# Designing an antibody against an XRE family transcriptional regulator

A lone tryptophan sits in the site considered here, on an XRE family transcriptional regulator from Campylobacterales. It shares the site with other aromatic side chains carried on helices and with a short loop that offers hydrogen bonds. What should an antibody bring to such a surface?

The target sequence, which may be one domain of the protein, is: MDTKAFKIKLIEAGLNNQEFAKLSGLNPKSITNWNQEGKFPPAWVEPFLDFYTKAKKYDNLIAAYPKLAQ

The starting antibody Fv is: VH: QVQLQQSGPGLVKPSQTLSLTCAISGDSISFYFVFWNWIRQSPSRGLEWLGRILVAAGVFNDYALSVKSRITINPDTSKNQFSLQLNSVTPEDTAVYYCARMRMGGGMRIDIWGQGTLVTVSS VL: DIQMTQSPSSLSASVGDRVTITCRASQTINGELAWYQQKPGKAPKLLIYAADNLQSGVPSRFSGSGSGTDFTLTISSLQPEDFATYYCQQHYDGITFGQGTKVEIK

Co-folded model of the target and the binder:
């Protein structure tokens, strides 16, 4: 996944770099370096963001329609 | 209290497949904030990370280059377990094998280890 | 692969001594480093993560420091239960461990 694709997936997840650093346990500087010096996000980052985004959509749906959680 | 319980044979013949299982209690394998790892330890190589999986709606695998051609790590979500298969073993694969949990949030760390399984590869 | 080199390979110390172990990464790892303690016949035990965070339940005599490529584990006053082998581990690019530092009774 390139750095531009990472930024798009981060926006879709509703996260900024600092929030992603906290969730992933990475140092914020490591994430900043992906946008600089030709470094790319590790391969696990894309599936992690995809899983997080799906889980967040599910949580939002359950909050809107509580009967679905029963 | 999360526990990892390992099982599998301790003796494997050269050219065969090493196969181990890690049973998880007190946690779910399908939690996307956690990697499930296999790590081995030998006198000649020390601690060596072999690979990990991330499990949720799908499965992501991440394998060490040194074993990538021979390794498979699979989840069994119905049993809350994950497995190691290492193909075409040689005596150099003799080691104590550990399964391990790596947490993400707040700082990545391997906080829970299985008890270890000595696997000897010998004729 | 990122190589993790520990120094010293072994040391002898007395109860009450201040012990310092170093770990050097072959490239910058942005503090993405953990320290483990291992006793014979047992699995490693997490001590420190993210270079300087103490794991819950670990005594405060253990501390971590460092940045970039150079990291240090310090035991401020060595206790009898601290005689063990210590490993550093990075997760910045893949996962690799140091070769270990054995702390022995003098």
């Amino acid at each position: 996944m390139d750095t531009k694709a990472f930024k798009i997936k981060l926006i879709e997840a509703g996260l900024n770099n600092q929030e992603f650093a906290k969730l992933s346990g990475l140092n914020p500087k490591s994430i900043t370096n992906w946008n600089q010096e030709g470094k790319f996000p590790p391969a696990w980052v894309e599936p992690f963001l995809d899983f997080y985004t799906k889980a967040k959509k599910y949580d939002n749906l359950i909050a809107a329609y509580p009967k679905l959680a029963q | 209290q999360v526990q990892l319980q390992q099982s599998g044979p301790g003796l494997v013949k050269p050219s065969q497949t090493l196969s181990l299982t890690c049973a998880i209690s007190g946690d779910s394998i399908s939690f996307y904030f956690v990697f499930w790892n296999w790590i081995r330890q030998s006198p000649s190589r020390g601690l060596e990370w072999l690979g990990r999986i991330l499990v949720a709606a799908g499965v992501f695998n991440d394998y060490a280059l040194s074993v990538k051609s021979r390794i498979t790590i699979n989840p069994d979500t119905s049993k809350n377990q994950f497995s190691l298969q290492l193909n075409s073993v040689t005596p150099e694969d003799t080691a104590v094998y550990y399964c391990a949990r790596m947490r993400m949030g707040g700082g990545m760390r391997i906080d829970i280890w299985g008890q270890g399984t000595l696997v000897t590869v010998s004729s | 692969d990122i190589q993790m080199t520990q120094s010293p390979s072994s040391l002898s110390a007395s109860v009450g001594d201040r012990v310092t172990i170093t770990c050097r990464a072959s490239q910058t790892i942005n503090g993405e480093l953990a320290w483990y303690q291992q006793k014979p016949g047992k699995a490693p035990k997490l001590l420190i993560y993210a270079a300087d965070n103490l794991q819950s339940g670990v005594p405060s005599r253990f501390s971590g420091s460092g940045s970039g490529t150079d990291f240090t584990l310090t035991i401020s006053s060595l206790q009898p239960e601290d005689f063990a082998t210590y490993y550093c581990q990075q997760h910045y690019d893949g996962i690799t461990f140091g070769q270990g530092t054995k702390v022995e009774i003098k």

All structures and effects come from computation, with outcomes judged by interface scores and none tested in the laboratory. Heavy and light chain residues carry the prefixes H: and L:, target residues carry none, and numbering is sequential along each chain.

At the start, H:Phe35, H:Phe60 and H:Met108 all lie against Trp44. H:Tyr32, H:Phe33 and H:Leu54 between them cover Phe48, Phe51 and Tyr52. The CDR-H3 backbone hydrogen-bonds to that of Lys22, Leu23 and Gly25, while L:Asn30 and L:Glu32 bond to Asn27 and Ser30. Each trial is made on, and compared with, the best design so far, called the parent.

1. What happens if CDR-H2 takes two mutations, H:Leu54 to His and H:Phe60 to Leu? The pair is predicted to be severely damaging, and the parent stays. The original leucine rests on Phe48 and Phe51, and the phenylalanine on Ala43, Trp44 and Pro47. The variant cannot be placed reliably on the target. Added polarity and a lost ring may both suit this hydrophobic patch poorly, but their effects cannot be separated.

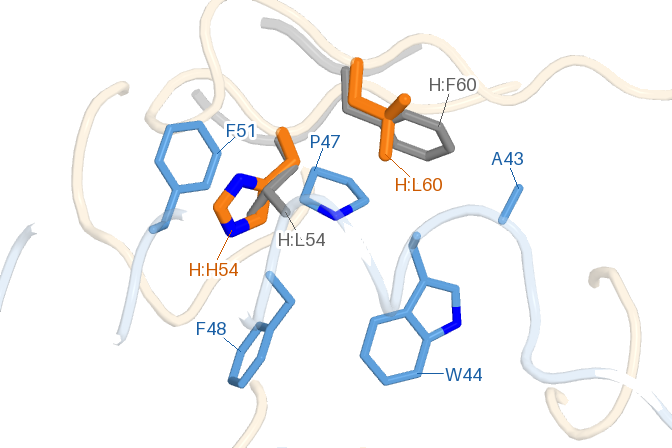
H:Leu54 to His and H:Phe60 to Leu, with old side chains gray, new ones orange, and target residues including Trp44, Phe48 and Phe51 blue. Dashes in these pictures mark polar contacts in a single prediction; some don't hold up in repeat predictions, and the text doesn't count them.

2. How does H:Gly58 to Leu, in the same loop, fare? It is computed to be unfavorable and is dropped. The glycine only grazes Phe51. Leucine finds no lasting partner, and H:Leu54 loses its own packing against Phe51. Perhaps the loop needs the flexibility of glycine to position its other residues.

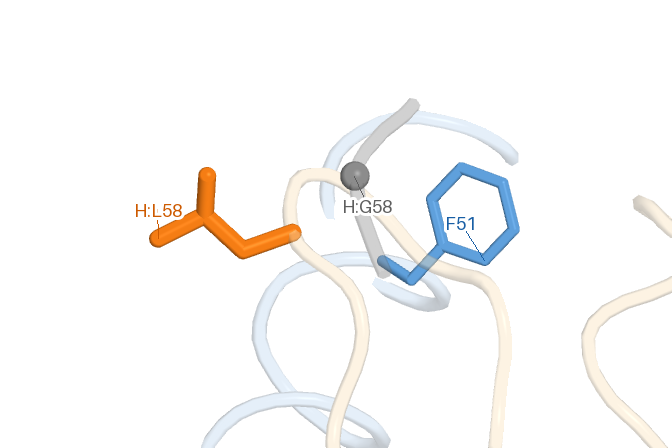
H:Gly58 to Leu, shown with Phe51.

3. What about H:Tyr32 to Ile in CDR-H1? This variant is expected to be a stronger binder and becomes the parent. Tyrosine lies against Phe51, Tyr52 and Ala55, whereas isoleucine keeps the first two and exchanges Ala55 for Phe48. A compact, branched side chain may fit more snugly among these rings. The gain comes although H:Gly106 loses its backbone bond to Lys22 and H:Met108 its packing on Gly25.

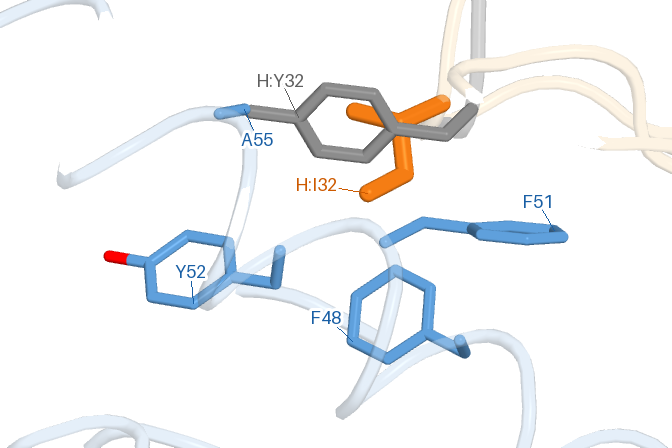
H:Tyr32 to Ile among Phe48, Phe51, Tyr52 and Ala55.

4. What follows from H:Ala57 to Pro in CDR-H2? The mutation is predicted to be harmful, so alanine stays. In the parent, alanine rests against Lys54, while proline holds no consistent contact with the target. Its ring restricts the backbone, which may turn this part of the loop away from the helix.

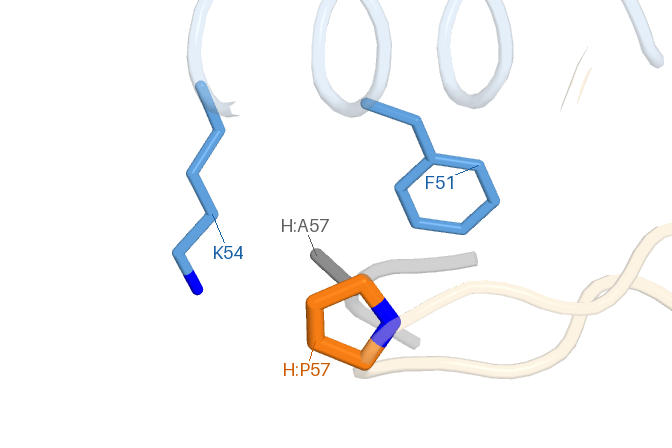
H:Ala57 to Pro, with Phe51 and Lys54.

5. How does CDR-H1 respond to H:Phe33 to Ile? The result is inferior by the score and is set aside. Phenylalanine fits against Leu23, Phe48 and Tyr52, but isoleucine merely brushes the first two, and L:Glu32 also stops packing on Leu26. This position seems to need the reach of the ring, so what suits one residue need not suit its neighbor.

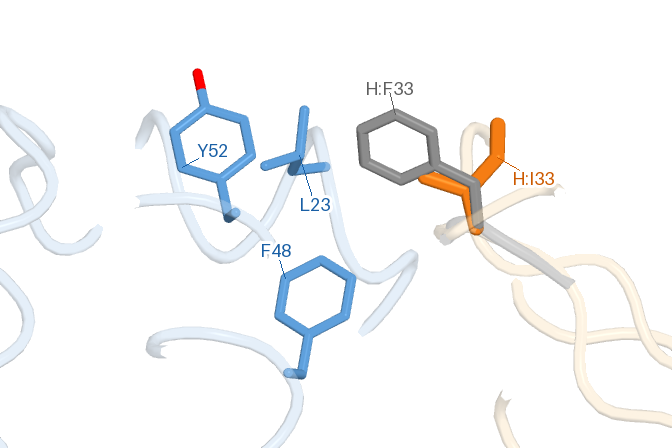
H:Phe33 to Ile, shown with Leu23, Phe48 and Tyr52.

6. What does H:Met104 to Phe do in CDR-H3? A much weaker binder is expected, and methionine is retained. It contacts Ser24 and Phe48, and phenylalanine adds Leu23 and Trp44 to these. However, H:Ile32 comes off Phe51, and H:Met108 loses its backbone bond to Gly25. The rigid ring probably gains its contacts by displacing other parts of the interface.

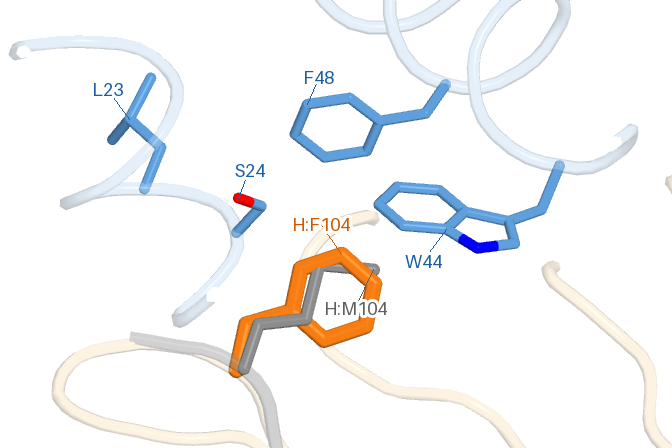
H:Met104 to Phe, with Leu23, Ser24, Trp44 and Phe48.

7. What is the effect of adding a hydroxyl in CDR-H2, with H:Phe60 to Tyr? It is computed to be highly unfavorable and is not kept. Both rings lie on Ala43, Trp44 and Pro47. Elsewhere, H:Ala57 leaves Lys54 and H:Gly106 regains its bond to Lys22. These shifts hardly explain so large a penalty, though the hydroxyl may be costly to bury in nonpolar surroundings.

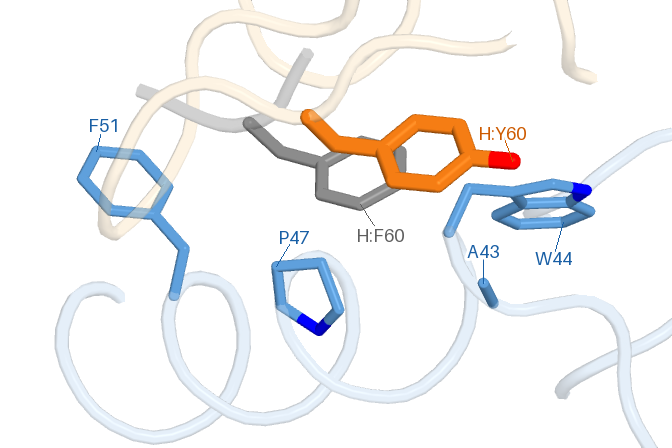
H:Phe60 to Tyr, with Ala43, Trp44, Pro47 and Phe51.

8. Where does H:Met108 to Gln, in CDR-H3, lead? It is predicted to be advantageous and is carried forward. Methionine packs against Ser24, Leu26 and Trp44. Glutamine gives up that packing, hydrogen-bonds to the Ser24 backbone and settles against Gly25, preserving the backbone bond there. Meanwhile H:Gly106 recovers its bond to Lys22 as H:Gly105 loses its bond to Leu23. An amide plausibly suits this accessible stretch of target backbone better than a nonpolar side chain does.

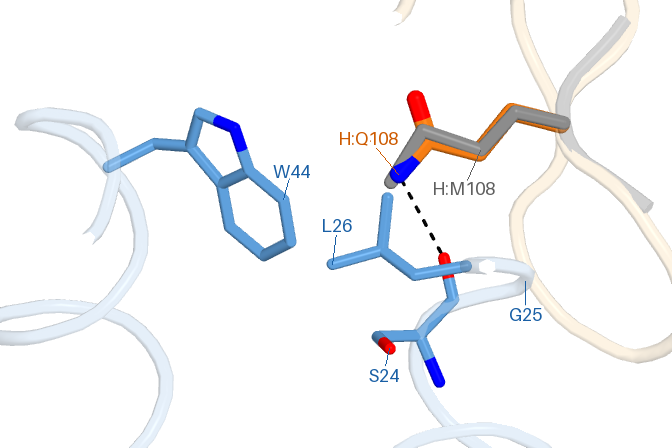
H:Met108 to Gln, shown with Ser24, Gly25, Leu26 and Trp44.

9. What if CDR-H2 takes H:Leu54 to Gly? The variant is far inferior by the score, and the parent stands. Leucine's packing on Phe48 and Phe51 dwindles to a glancing touch on Phe51. H:Met104 gains contact with Trp44 and a backbone bond to Gly25, and H:Gly105 bonds to Leu23 again, but these apparently cannot make up for uncovering the two rings.

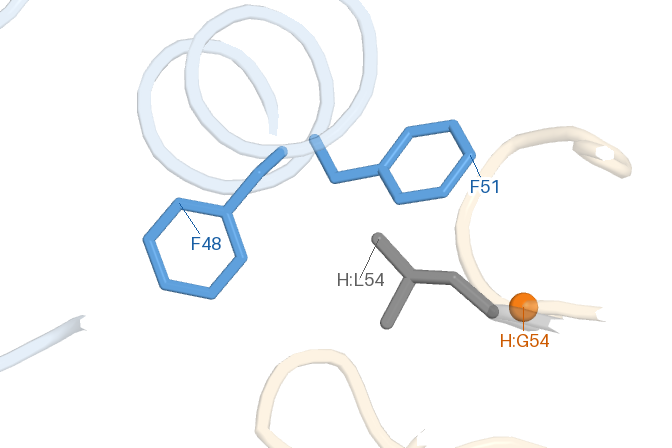
H:Leu54 to Gly, with Phe48 and Phe51.

10. How does H:Phe35 to Tyr in CDR-H1 turn out? It is predicted to be very harmful and is discarded. Phenylalanine sits against Trp44, but with tyrosine no dependable model of the complex emerges, so the new contacts are unknown. One possibility is that a hydroxyl finds neither room nor a partner here.

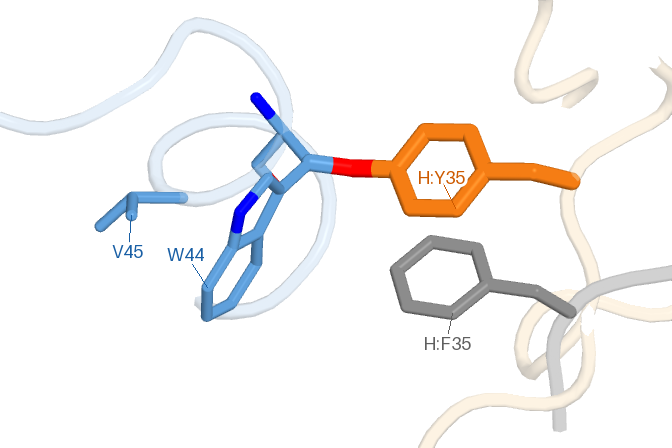
H:Phe35 to Tyr, shown with Trp44 and Val45.

11. What comes of H:Gly105 to Phe in CDR-H3? It is predicted to be tolerated, with no real change, so the parent remains. Glycine skims Lys22 and Leu23, whereas phenylalanine packs against both and reaches Leu68. H:Met104 also gains a backbone bond to Gly25. The contacts do not explain why these additions bring no benefit.

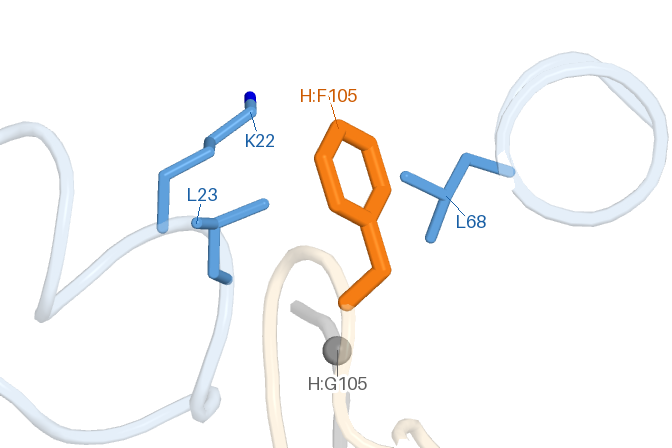
H:Gly105 to Phe, with Lys22, Leu23 and Leu68.

12. What happens when H:Ala56 to Gly in CDR-H2 accompanies H:Gly105 to Ile in CDR-H3? Together they are predicted to be helpful, and both enter the parent. Without its methyl group, H:Gly56 retains only faint contact with Phe51, while H:Ile105 packs against Leu23, which glycine scarcely reaches. H:Met104 gains its backbone bond to Gly25, and H:Ile32 loses Phe48. The benefit could come from hydrophobic contact with Leu23, a more pliable CDR-H2, or both.

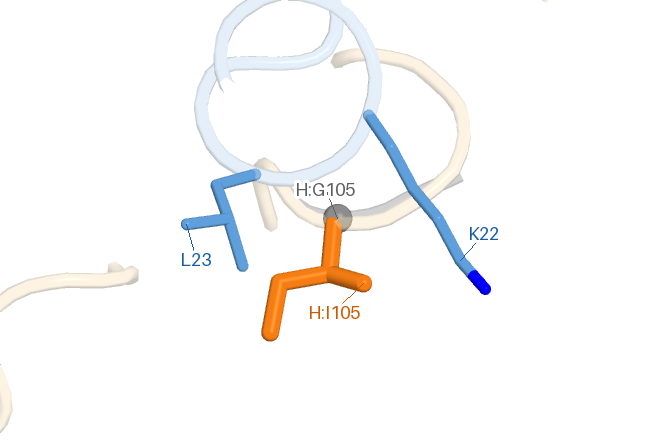
H:Gly105 to Ile, shown with Lys22 and Leu23.

13. And what of H:Ile105 to Thr? The exchange is predicted to be harmless but no improvement, and isoleucine stays. Threonine keeps the packing on Leu23 and adds hydrogen bonds to its backbone, from both main chain and side chain. Those bonds may only repay the cost of taking a hydroxyl out of water.

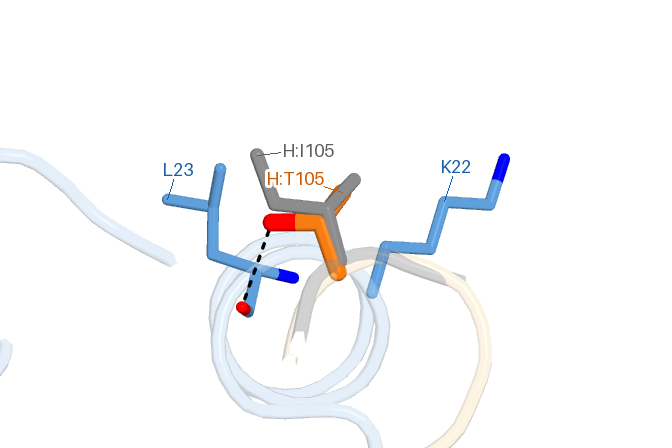
H:Ile105 to Thr, with Lys22 and Leu23.

14. How does H:Ile105 to Gly fare alongside L:Glu32 to Asp in CDR-L1? This design is expected to be a weaker binder, and neither mutation is kept. Glycine gives up the packing on Leu23. Aspartate preserves the hydrogen bonds to Ser30 and the Asn27 backbone, but loses glutamate's packing on Leu26 and Asn27. The bonds from H:Met104 to Gly25 and L:Asn30 to Asn27 also disappear. Either shortened side chain could be responsible.

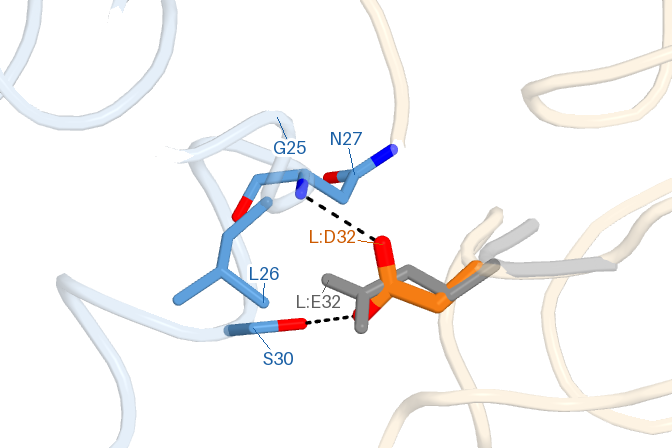
L:Glu32 to Asp, shown with Gly25, Leu26, Asn27 and Ser30.

15. What does CDR-H2 make of H:Gly56 to Leu? The mutation is computed to be unfavorable, leaving the parent in place. Where glycine hardly meets Phe51, leucine contacts Pro47, Phe48 and Phe51, and H:Ile32 regains Phe48. Yet H:Leu54 shifts from Phe51 to Trp44, H:Ala57 shifts from Lys54 to Phe51, and H:Phe60 loses Pro47. The larger residue seems to compete for surface that its neighbors already use.

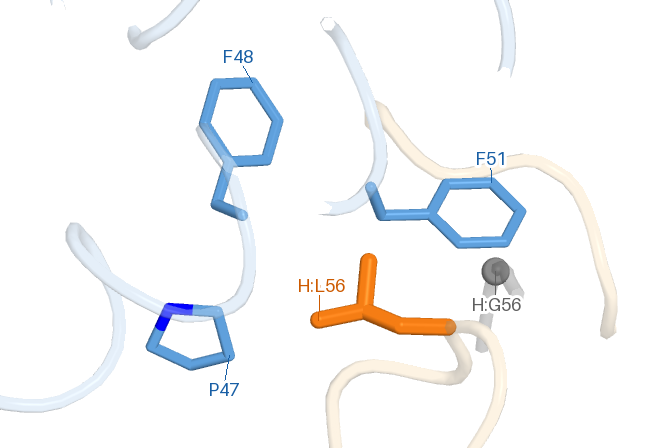
H:Gly56 to Leu, with Pro47, Phe48 and Phe51.

16. What is the effect of L:Gln27 to Pro in CDR-L1? It is computed to be neutral and is not adopted. Glutamine makes only marginal contact with Lys39, and proline has no regular partner on the target. This peripheral position probably contributes little with either residue.

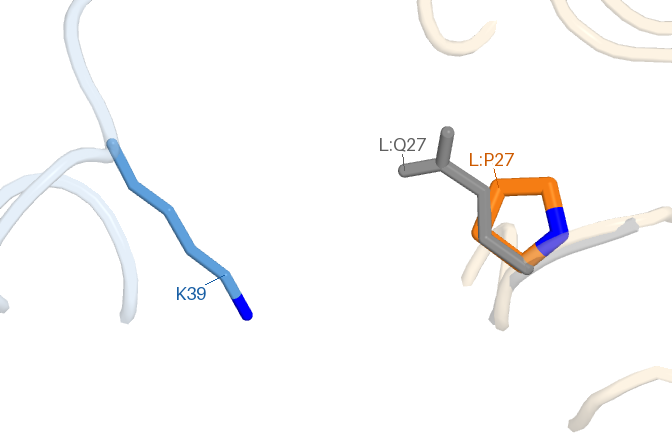
L:Gln27 to Pro, shown with Lys39.

17. How does H:Arg52 to Pro fare in CDR-H2? It is predicted to be severely damaging, and arginine stays. The arginine only brushes Trp44, yet the proline variant yields no trustworthy placement on the target. Lost contact alone does not account for this. Proline may distort the backbone that supports H:Leu54 and H:Phe60.

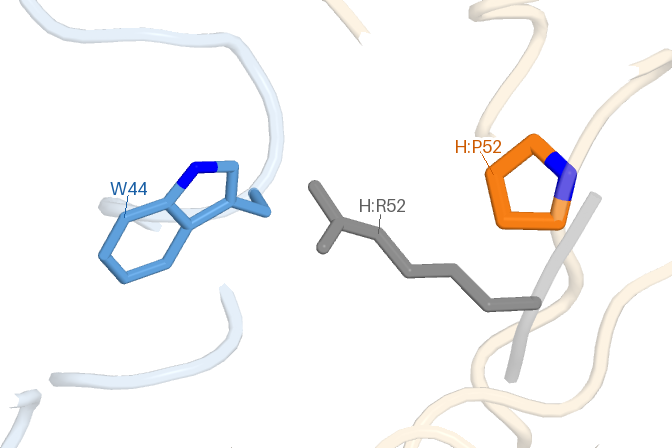
H:Arg52 to Pro, with Trp44.

The best design overall is the one from trial 12, carrying H:Tyr32 to Ile, H:Ala56 to Gly, H:Gly105 to Ile and H:Met108 to Gln. It is far superior to the start by the score, and its interface is modelled with confidence.

Its sequence is: VH: QVQLQQSGPGLVKPSQTLSLTCAISGDSISFIFVFWNWIRQSPSRGLEWLGRILVGAGVFNDYALSVKSRITINPDTSKNQFSLQLNSVTPEDTAVYYCARMRMIGGQRIDIWGQGTLVTVSS VL: DIQMTQSPSSLSASVGDRVTITCRASQTINGELAWYQQKPGKAPKLLIYAADNLQSGVPSRFSGSGSGTDFTLTISSLQPEDFATYYCQQHYDGITFGQGTKVEIK

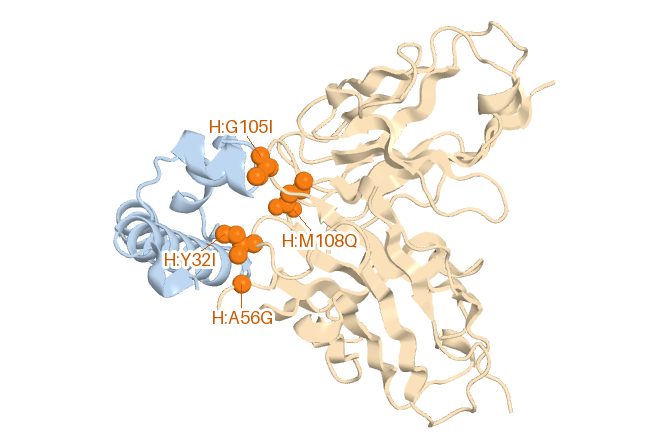
The whole final complex, with the target pale blue, the binder pale orange, and side chains that differ from the start as orange spheres.

So what does this target want from a binder? Over its aromatic face, the predictions favor nonpolar side chains of well-matched size: H:Phe35 and H:Phe60 against Trp44, H:Phe33 across Leu23, Phe48 and Tyr52, H:Leu54 on Phe48 and Phe51, and the compact H:Ile32 on Phe51 and Tyr52. Within CDR-H2 they favor the small residues H:Gly56, H:Ala57 and H:Gly58.

From Lys22 to Ser30, they favor hydrogen bonding combined with modest packing. The flexible H:Met104 and the amide-bearing H:Gln108 engage Ser24 and Gly25, while isoleucine and threonine serve about equally at H:105 against Leu23. L:Asn30 and L:Glu32 supply polar partners for Asn27 and Ser30, though neither is tested alone.

The predictions argue against hydroxyls on the rings that meet Trp44, smaller residues at H:33 or H:54, proline at H:52 or H:57, leucine at H:56 or H:58, and phenylalanine at H:104. They give little reason to add contacts for their own sake, especially when the new side chain dislodges its neighbors.